# Tuning an antibody against a DUF86 protein

This antibody Fv covers an acidic loop and the helices flanking it on a DUF86 domain-containing protein from an Actinomycetes bacterium. All structures and changes in binding here come from computation, not measurement.

Target: MAEERLILDYLQDILDAMAKARAFLGNMDRREFEQDERTSYAVIRALEVAGEAARHIPEEIVKRYPKIPWSDMIGMRNVLIHDYIEVDLEAVWLTVKDDLPEAEEEIKRTIEELSDD

Starting design: VH: DVQLQESGPSLVKPSQTLSLTCSVTGDSISSSSWSWIRKFPGNRLEYMGFVNKKGETAYNPSLKSRISITRDTSKNQYYLDLNSVTTEDTATYYCANTKKDYWGQGTLVTVSA VL: DIVLTQSPATLSVTPGNSVSLSCRASQSVQRLLHWYQQKSHESPRLLIKYIKTRVSGIPSRFSGSGSGTDFTLSINSVETEDFGMYFCQQSALFPYTFGGGTKLEIK

Folding the sequences together gives this model.
């Protein structure tokens, strides 16, 4: 129960961070995003939070839900932190636009399943 | 049109410094990141390092402290210095902007006594 | 460093047939996987960026797929101009690395 509650908290943190990244991006196209430093910093931070929370998900949950791109989220966080002098904003934009909608839906489904006991 | 051209010696003695220049026309080097990449005999490519638009650099750890990448924005050129070369540094050297897919034609540098 | 393993090392094909080239990463590179072509005596040329985004001017017979650690470059109906070396490259973790290459040659 206490351990399951912590897992749900981390999953919710992932979901909230993904939702924020998508909301911050809004309808910006790639060129607008690359030129808007305030927005790109906010999106990058949201992706870092999602990946950090994903690092706390136990291996048994990771294996149970293989449709969620756990290693990609963790990897993206690592890239953004370690390669901060050369952030690939096109890749960030594509990640939010093309990858997050499906990942967000899978996270929501996982939270619902785990909450049902 | 953007063009990149490597220039420098084709033969360097062991223990010396390999110095190359990349001349860029058609784009400003201060607006983007610029790289050095080399291709060894046997078709192995190695990403050596880059200089970004702020003038900050990143270097492949395999080159340790032997590598330096610098630029001169007034000449629209950037440079590679590779110290203490050995025969294992024999390669074709490319200057490139990999984000925009701009490449020089490559220059073969042979390290030989 | 992230190791990219390409297979096969050499691929012999008759023009008109289709091929798939494999690239496998030692850890997740997310979408930061790119494909280059290099013909004899030429500079590398970017074909596909971010797994599947074809660069402007690249023929539609080239396509990319995969995710995370397992990636494929597909060439439908190989043409004689396609023969040469193909490299995958990751830009997820510095130092950026290239695969060992696949040589595509005429059968």
């Amino acid at each position: 129960m206490a351990e399951e509650r912590l897992i749900l908290d981390y999953l919710q943190d992932i979901l909230d961070a993904m939702a924020k990244a998508r909301a911050f991006l809004g309808n910006m196209d790639r060129r607008e995003f690359e030129q808007d430093e305030r927005t790109s910093y906010a999106v990058i931070r949201a992706l870092e939070v999602a990946g950090e929370a994903a690092r706390h998900i136990p291996e048994e949950i990771v294996k149970r839900y293989p449709k969620i791109p756990w290693s990609d989220m963790i990897g993206m966080r690592n890239v953004l932190i370690h390669d901060y002098i050369e952030v690939d904003l096109e890749a960030v934009w594509l990640t939010v636009k093309d990858d997050l909608p499906e990942a967000e839906e899978e996270i929501k489904r996982t939270i619902e399943e785990l909450s049902d006991d | 049109d953007v063009q990149l051209q490597e220039s420098g010696p084709s033969l360097v003695k062991p223990s010396q410094t390999l110095s190359l220049t990349c001349s860029v026309t058609g784009d400003s080097i201060s607006s983007s990141s610029w790289s050095w990449i080399r291709k060894f005999p046997g078709n192995r490519l190695e990403y050596m390092g880059f200089v970004n638009k702020k003038g900050e650099t990143a270097y492949n750890p395999s080159l340790k402290s032997r590598i330096s990448i610098t630029r001169d924005t007034s000449k629209n050129q950037y440079y590679l210095d590779l110290n203490s070369v050995t025969t294992e540094d024999t390669a074709t050297y490319y200057c490139a902007n990999t984000k925009k897919d701009y490449w020089g034609q490559g220059t073969l540098v042979t390290v030989s006594a | 460093d992230i190791v990219l393993t390409q297979s096969p090392a050499t691929l012999s094909v008759t023009p008109g047939n289709s091929v798939s080239l494999s690239c496998r990463a030692s850890q997740s590179v997310q979408r930061l996987l790119h494909w280059y072509q290099q013909k004899s005596h030429e500079s590398p040329r970017l074909l596909i960026k971010y797994i599947k985004t074809r660069v402007s001017g690249i023929p539609s017979r080239f396509s990319g797929s995969g995710s995370g650690t397992d990636f494929t470059l597909s060439i439908n109906s190989v043409e004689t101009e396609d023969f040469g070396m193909y490299f995958c490259q990751q830009s997820a973790l510095f130092p950026y690395t290239f695969g060992g290459g696949t040589k595509l040659e005429i059968k």

Numbering runs sequentially along each chain. Binder residues are marked heavy or light. Each round is compared with the reference, the best design so far, whose substitutions carry forward.

## Round 1

Light Q30 rests against target D72, G75 and M76, while light K52 has no steady contact. Would light Q30->I + K52->S make predicted binding worse or better?

Better, and this becomes the reference. I30 covers the same residues, S52 stays clear, and heavy K99 loses its salt bridge to target E90. Isoleucine may suit the nonpolar glycine and methionine, though neither substitution is tested alone.

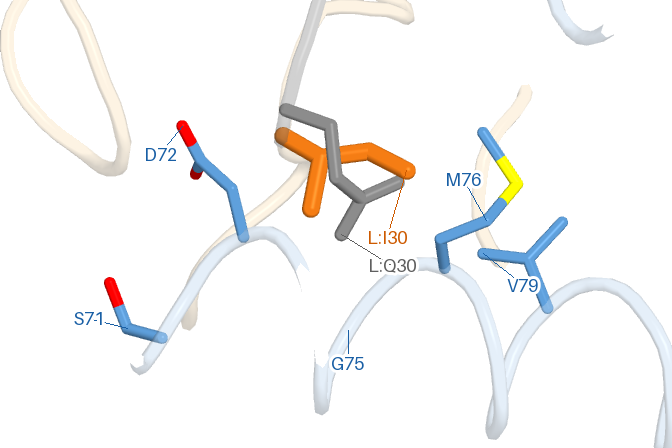
Light Q30->I beside target D72, G75 and M76, with the old side chain gray, the new one orange and target residues blue. These views use one predicted model apiece and draw its polar contacts as dashes; the discussion ignores those that don't recur across predictions.

## Round 2

Light Y50 hydrogen-bonds to target D88 and lies against D88, E90, A91 and L94. Light F94 grazes target D83, to which light Y96 hydrogen-bonds. Would light Y50->L + F94->M + Y96->R be expected to mature affinity?

No, predicted affinity erodes. L50 loses D88, M94 still grazes D83, and R96 only brushes target E86. The missing tyrosine hydrogen bonds are a plausible cause.

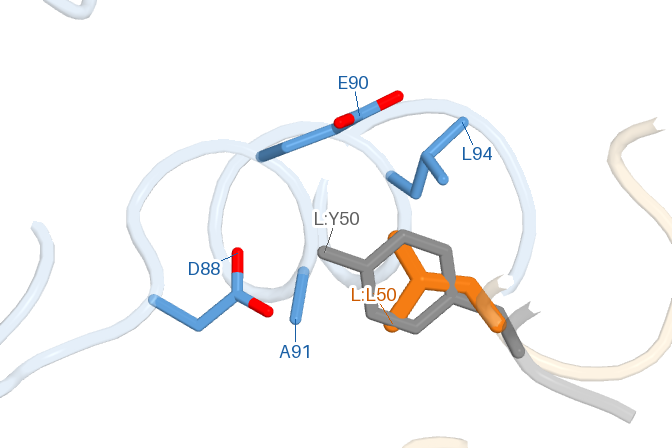
Light Y50->L beside target D88, E90, A91 and L94.

## Round 3

Heavy K99 just reaches target D88, and heavy K100 has no lasting contact. Does heavy K99->R + K100->R make a better binder in the model?

No, it is about the same. R99 forms salt bridges with target E86 and D88 and hydrogen-bonds to the E86 backbone, while R100 stays clear. These contacts leave the flat result unexplained.

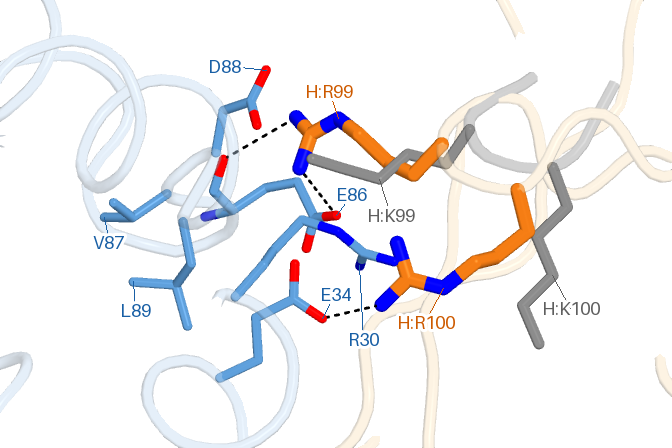
Heavy K99->R + K100->R with target E86, V87, D88 and nearby residues.

## Round 4

Heavy K99 skims target D88, and light Y96 hydrogen-bonds to target D83. Would heavy K99->N + light Y96->F weaken or strengthen computed binding?

It weakens greatly. N99 makes no steady contact, and F96, lacking a hydroxyl, settles against target I85. Heavy S33 and N52 lose their hydrogen bonds to target E86 and I85 as contacts shift toward target Y84, suggesting a disturbed grip on the loop.

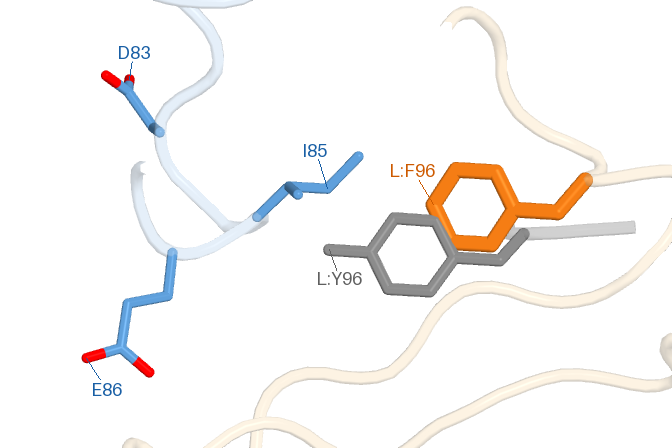
Light Y96->F beside target D83, I85 and E86.

## Round 5

Heavy N52 hydrogen-bonds to the target I85 backbone, light L32 touches target V79, and light K49 pairs with target E90. Is heavy N52->A + light L32->F + light K49->R predicted to mature affinity?

No, modelled affinity falls sharply. A52 loses the hydrogen bond, while F32 spreads across target M76, V79, D88 and A91. R49 keeps its salt bridge but approaches the positive target R30. The lost bond and the repulsion could both contribute.

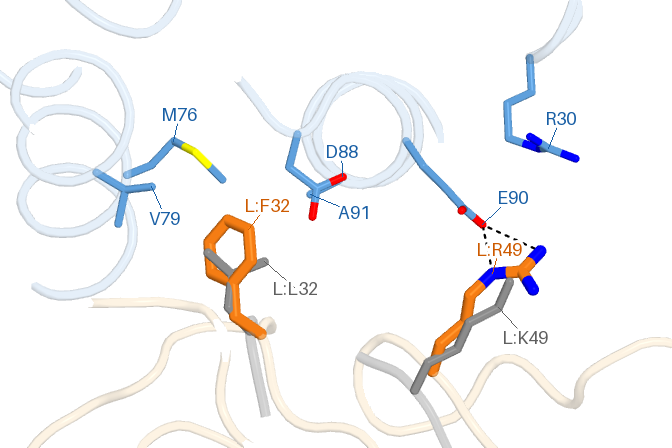
Light L32->F + K49->R with target R30, M76, V79 and E90.

## Round 6

Heavy E56 leans on target I85, light Y50 bonds to target D88, and light S91 grazes target D83. Does heavy E56->M + light Y50->N + light S91->Y improve predicted binding?

No, it is far worse. The complex is too uncertain for contacts to be read. Removing one ring and adding another elsewhere may spoil the fit.

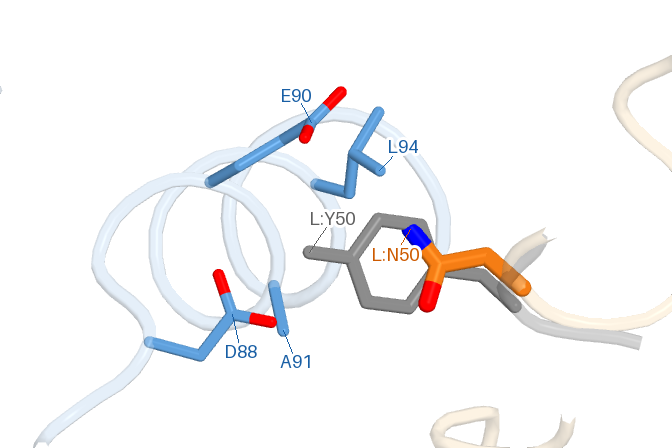
Light Y50->N with target D88, E90, A91 and L94.

## Round 7

Heavy N52 holds the target I85 backbone, and light A92 lightly touches target V79. Would heavy N52->F + light A92->L leave modelled binding worse or better?

Much worse. F52 lies against target I85 and E86 without the hydrogen bond. L92 meets V79, which light L32 gives up, and heavy F50 loses E86. The added bulk seems to displace existing contacts.

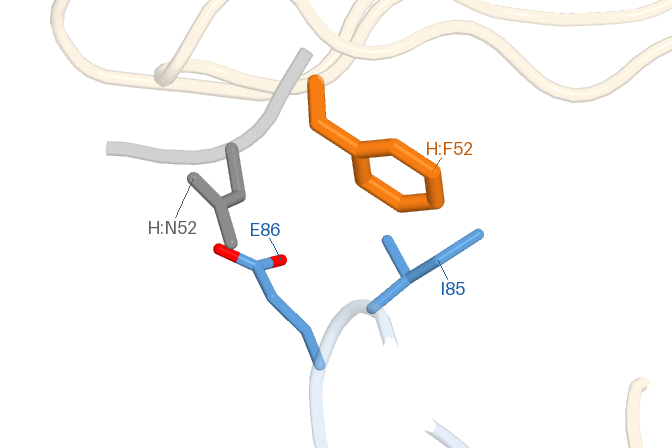
Heavy N52->F beside target I85 and E86.

## Round 8

Heavy K99 and light F94 only brush target D88 and D83, respectively. Would heavy K99->R + light F94->R count as affinity-maturing in the model?

Yes, predicted affinity rises, giving a new reference. R99 again engages target E86 and D88, while R94 forms a salt bridge with D83 and hydrogen-bonds to the target H82 backbone. Since R99 brought no gain in round 3, R94 probably matters, alone or with it, by matching the loop's negative charge.

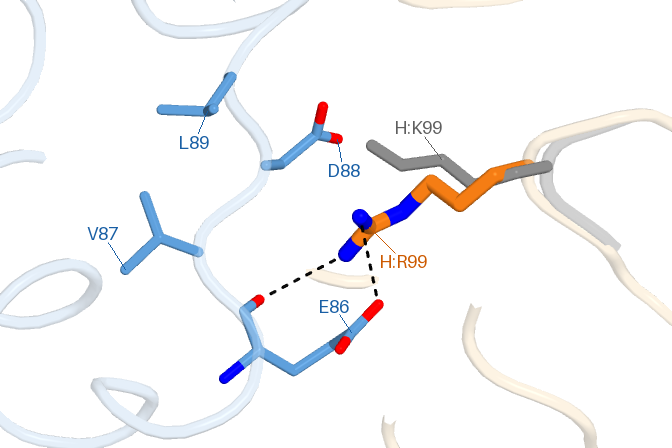
Heavy K99->R beside target E86, V87, D88 and L89.

## Round 9

Light I30 covers target D72, G75 and M76, and light L32 meets target V79. Light R31 lies along target A91 and L94 and pairs with D99. Does light I30->V + R31->K + L32->F make a better predicted binder?

No, it is about the same. V30 loses M76, which the broader F32 picks up. K31 keeps D99 and trades its packing for a hydrogen bond to target T95. Gains and losses may cancel.

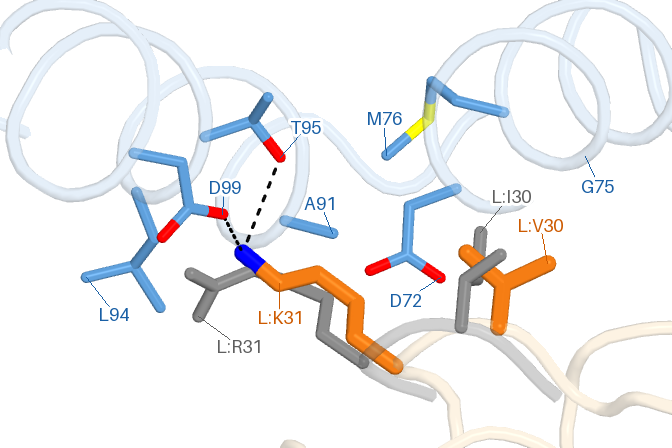
Light R31->K + I30->V with target D72, G75, T95 and D99.

## Round 10

Light S28 skims target D72, and light Y50 spans target D88, E90, A91 and L94. Would light S28->Y + Y50->K hurt or help computed binding?

It hurts greatly. Y28 reaches target S71. K50 forms salt bridges with D88 and E90 but leaves L94, and heavy R99 loses its salt bridge to D88. Lysine may compete with that arginine while covering less surface than tyrosine.

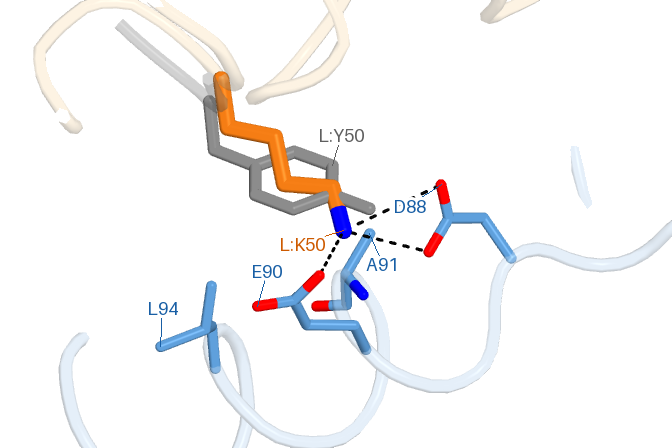
Light Y50->K beside target D88, E90, A91 and L94.

## Round 11

Heavy R99 pairs with target E86 and D88, light Y50 also bonds to D88, and light A92 grazes target V79. Is heavy R99->N + light Y50->F + light A92->E expected to mature affinity?

No, predicted affinity drops steeply, and no reliable binding arrangement emerges. Losing a positive charge and a hydroxyl while adding a negative charge plausibly suits this acidic surface poorly.

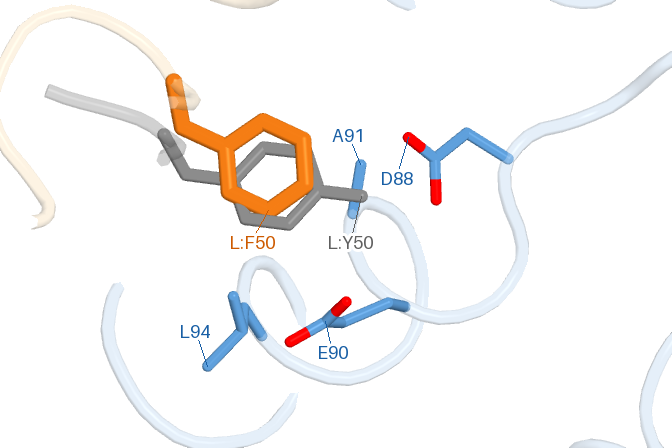
Light Y50->F with target D88, E90, A91 and L94.

## Round 12

Heavy R99 grips target E86 and D88, and light Y50 shares D88. Does heavy R99->H + light Y50->L yield a better binder in the model?

No, a worse one. H99, shorter and mostly uncharged, hydrogen-bonds to E86 but forms no salt bridge. L50 retains target E90, A91 and L94. Neither holds D88, which may explain the decline.

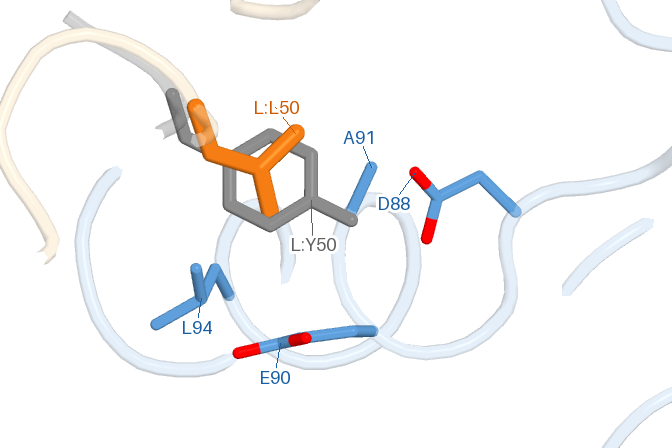
Light Y50->L against target D88, E90, A91 and L94.

## Round 13

Heavy F50 rests on target I85 and E86, light L32 on target V79, and light Y96 bonds to target D83. Would heavy F50->L + light L32->I + light Y96->R make predicted binding worse or better?

Far worse. L50 loses I85, I32 shifts to target A91, and R96 only grazes E86. Heavy R99 also loses its hydrogen bond to the E86 backbone. The aromatic rings may help seat the loop.

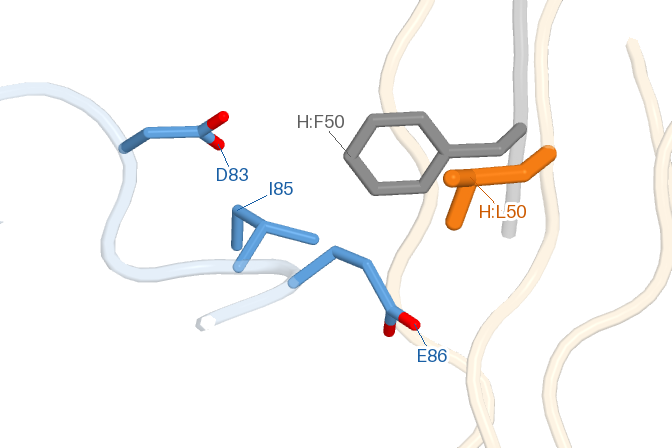
Heavy F50->L beside target D83, I85 and E86.

## Round 14

Light I30 touches target D72, G75 and M76, while light R31 meets target A91, L94 and D99. Would light I30->V + R31->I be predicted to mature affinity?

No, computed affinity stays roughly flat. V30 keeps G75 and M76, and I31 keeps A91 and L94 without the D99 salt bridge. That bridge may be dispensable, or offset by a new hydrogen bond from light S28 to target D72.

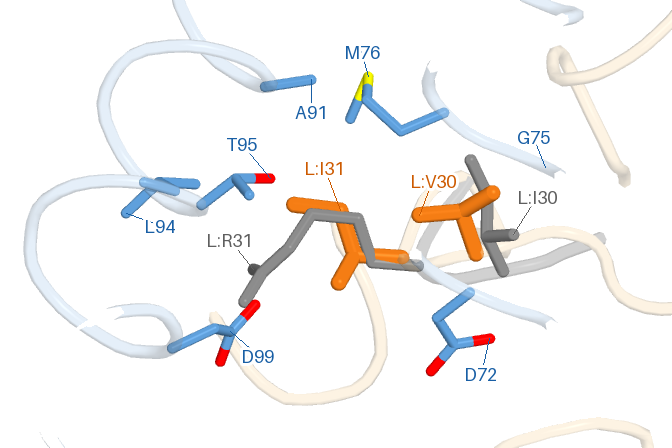
Light I30->V + R31->I with target G75, M76, A91, L94 and D99.

## Round 15

Light R31 contacts target A91, L94 and D99, light S52 has no steady partner, and light T53 brushes L94. Does light R31->K + S52->K + T53->I improve modelled binding?

Yes, and this becomes the reference. K31 bonds to target T95 and pairs with D99, the restored K52 stays clear, and I53 nestles against L94. That hydrophobic contact is a plausible source of the gain, though it is not isolated.

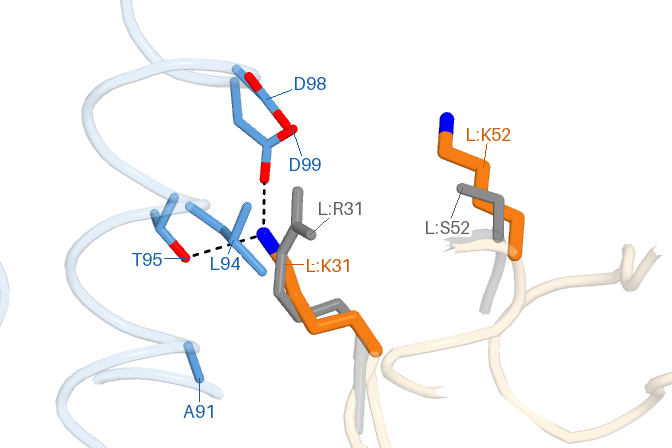
Light R31->K + S52->K with target L94, T95, D98 and D99.

## Round 16

Light Y50 and Y96 hydrogen-bond to target D88 and D83, respectively. Would light Y50->S + Y96->R lower or raise predicted affinity?

It falls a long way, and the binder cannot be placed with confidence. Serine keeps a hydroxyl but probably lacks tyrosine's reach and broad face.

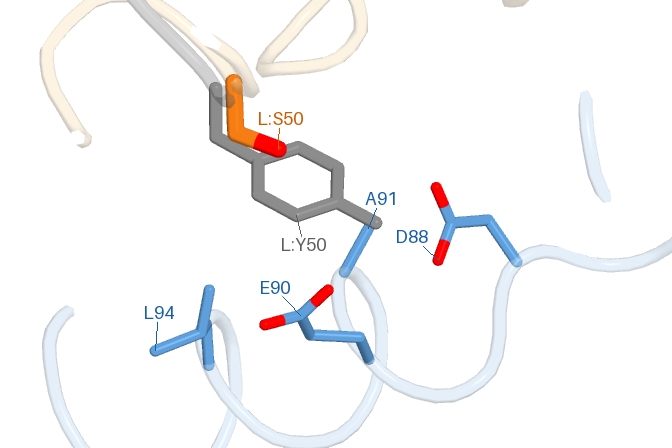
Light Y50->S with target D88, E90, A91 and L94.

## What this target wants

The best design comes from round 15 and differs from the start by heavy K99->R and light Q30->I + R31->K + T53->I + F94->R. It is predicted to bind far better, with a confidently modelled interface.

Final design: VH: DVQLQESGPSLVKPSQTLSLTCSVTGDSISSSSWSWIRKFPGNRLEYMGFVNKKGETAYNPSLKSRISITRDTSKNQYYLDLNSVTTEDTATYYCANTRKDYWGQGTLVTVSA VL: DIVLTQSPATLSVTPGNSVSLSCRASQSVIKLLHWYQQKSHESPRLLIKYIKIRVSGIPSRFSGSGSGTDFTLSINSVETEDFGMYFCQQSALRPYTFGGGTKLEIK

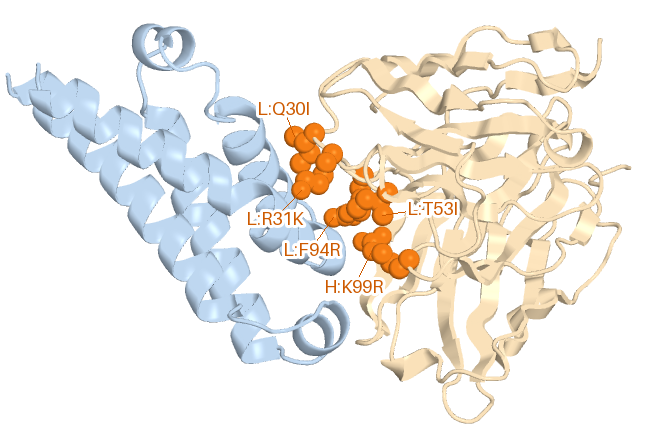
The final complex, with the target pale blue, the binder pale orange and side chains that differ from the start as orange spheres.

The predictions favor arginines at light 94 and heavy 99 together, facing target D83, E86 and D88, with light K49 pairing with target E90. They also favor tyrosines at light 50 and 96, bonding to D88 and D83. Every round replacing either tyrosine fares worse, although always with other substitutions present. Heavy S33, F50 and N52 complete the hold on the loop, with a hydroxyl for E86, a ring against I85 and an amide for its backbone.

On the helices, the predictions favor aliphatic side chains: light I30 over target G75 and M76, light L32 on target V79, and light I53 on target L94. Light 31 appears tolerant of arginine, lysine or isoleucine.

They argue against trading the tyrosines for positive charge, even on this acidic surface, against shortening heavy 99, and against giving up the backbone hydrogen bond of heavy N52.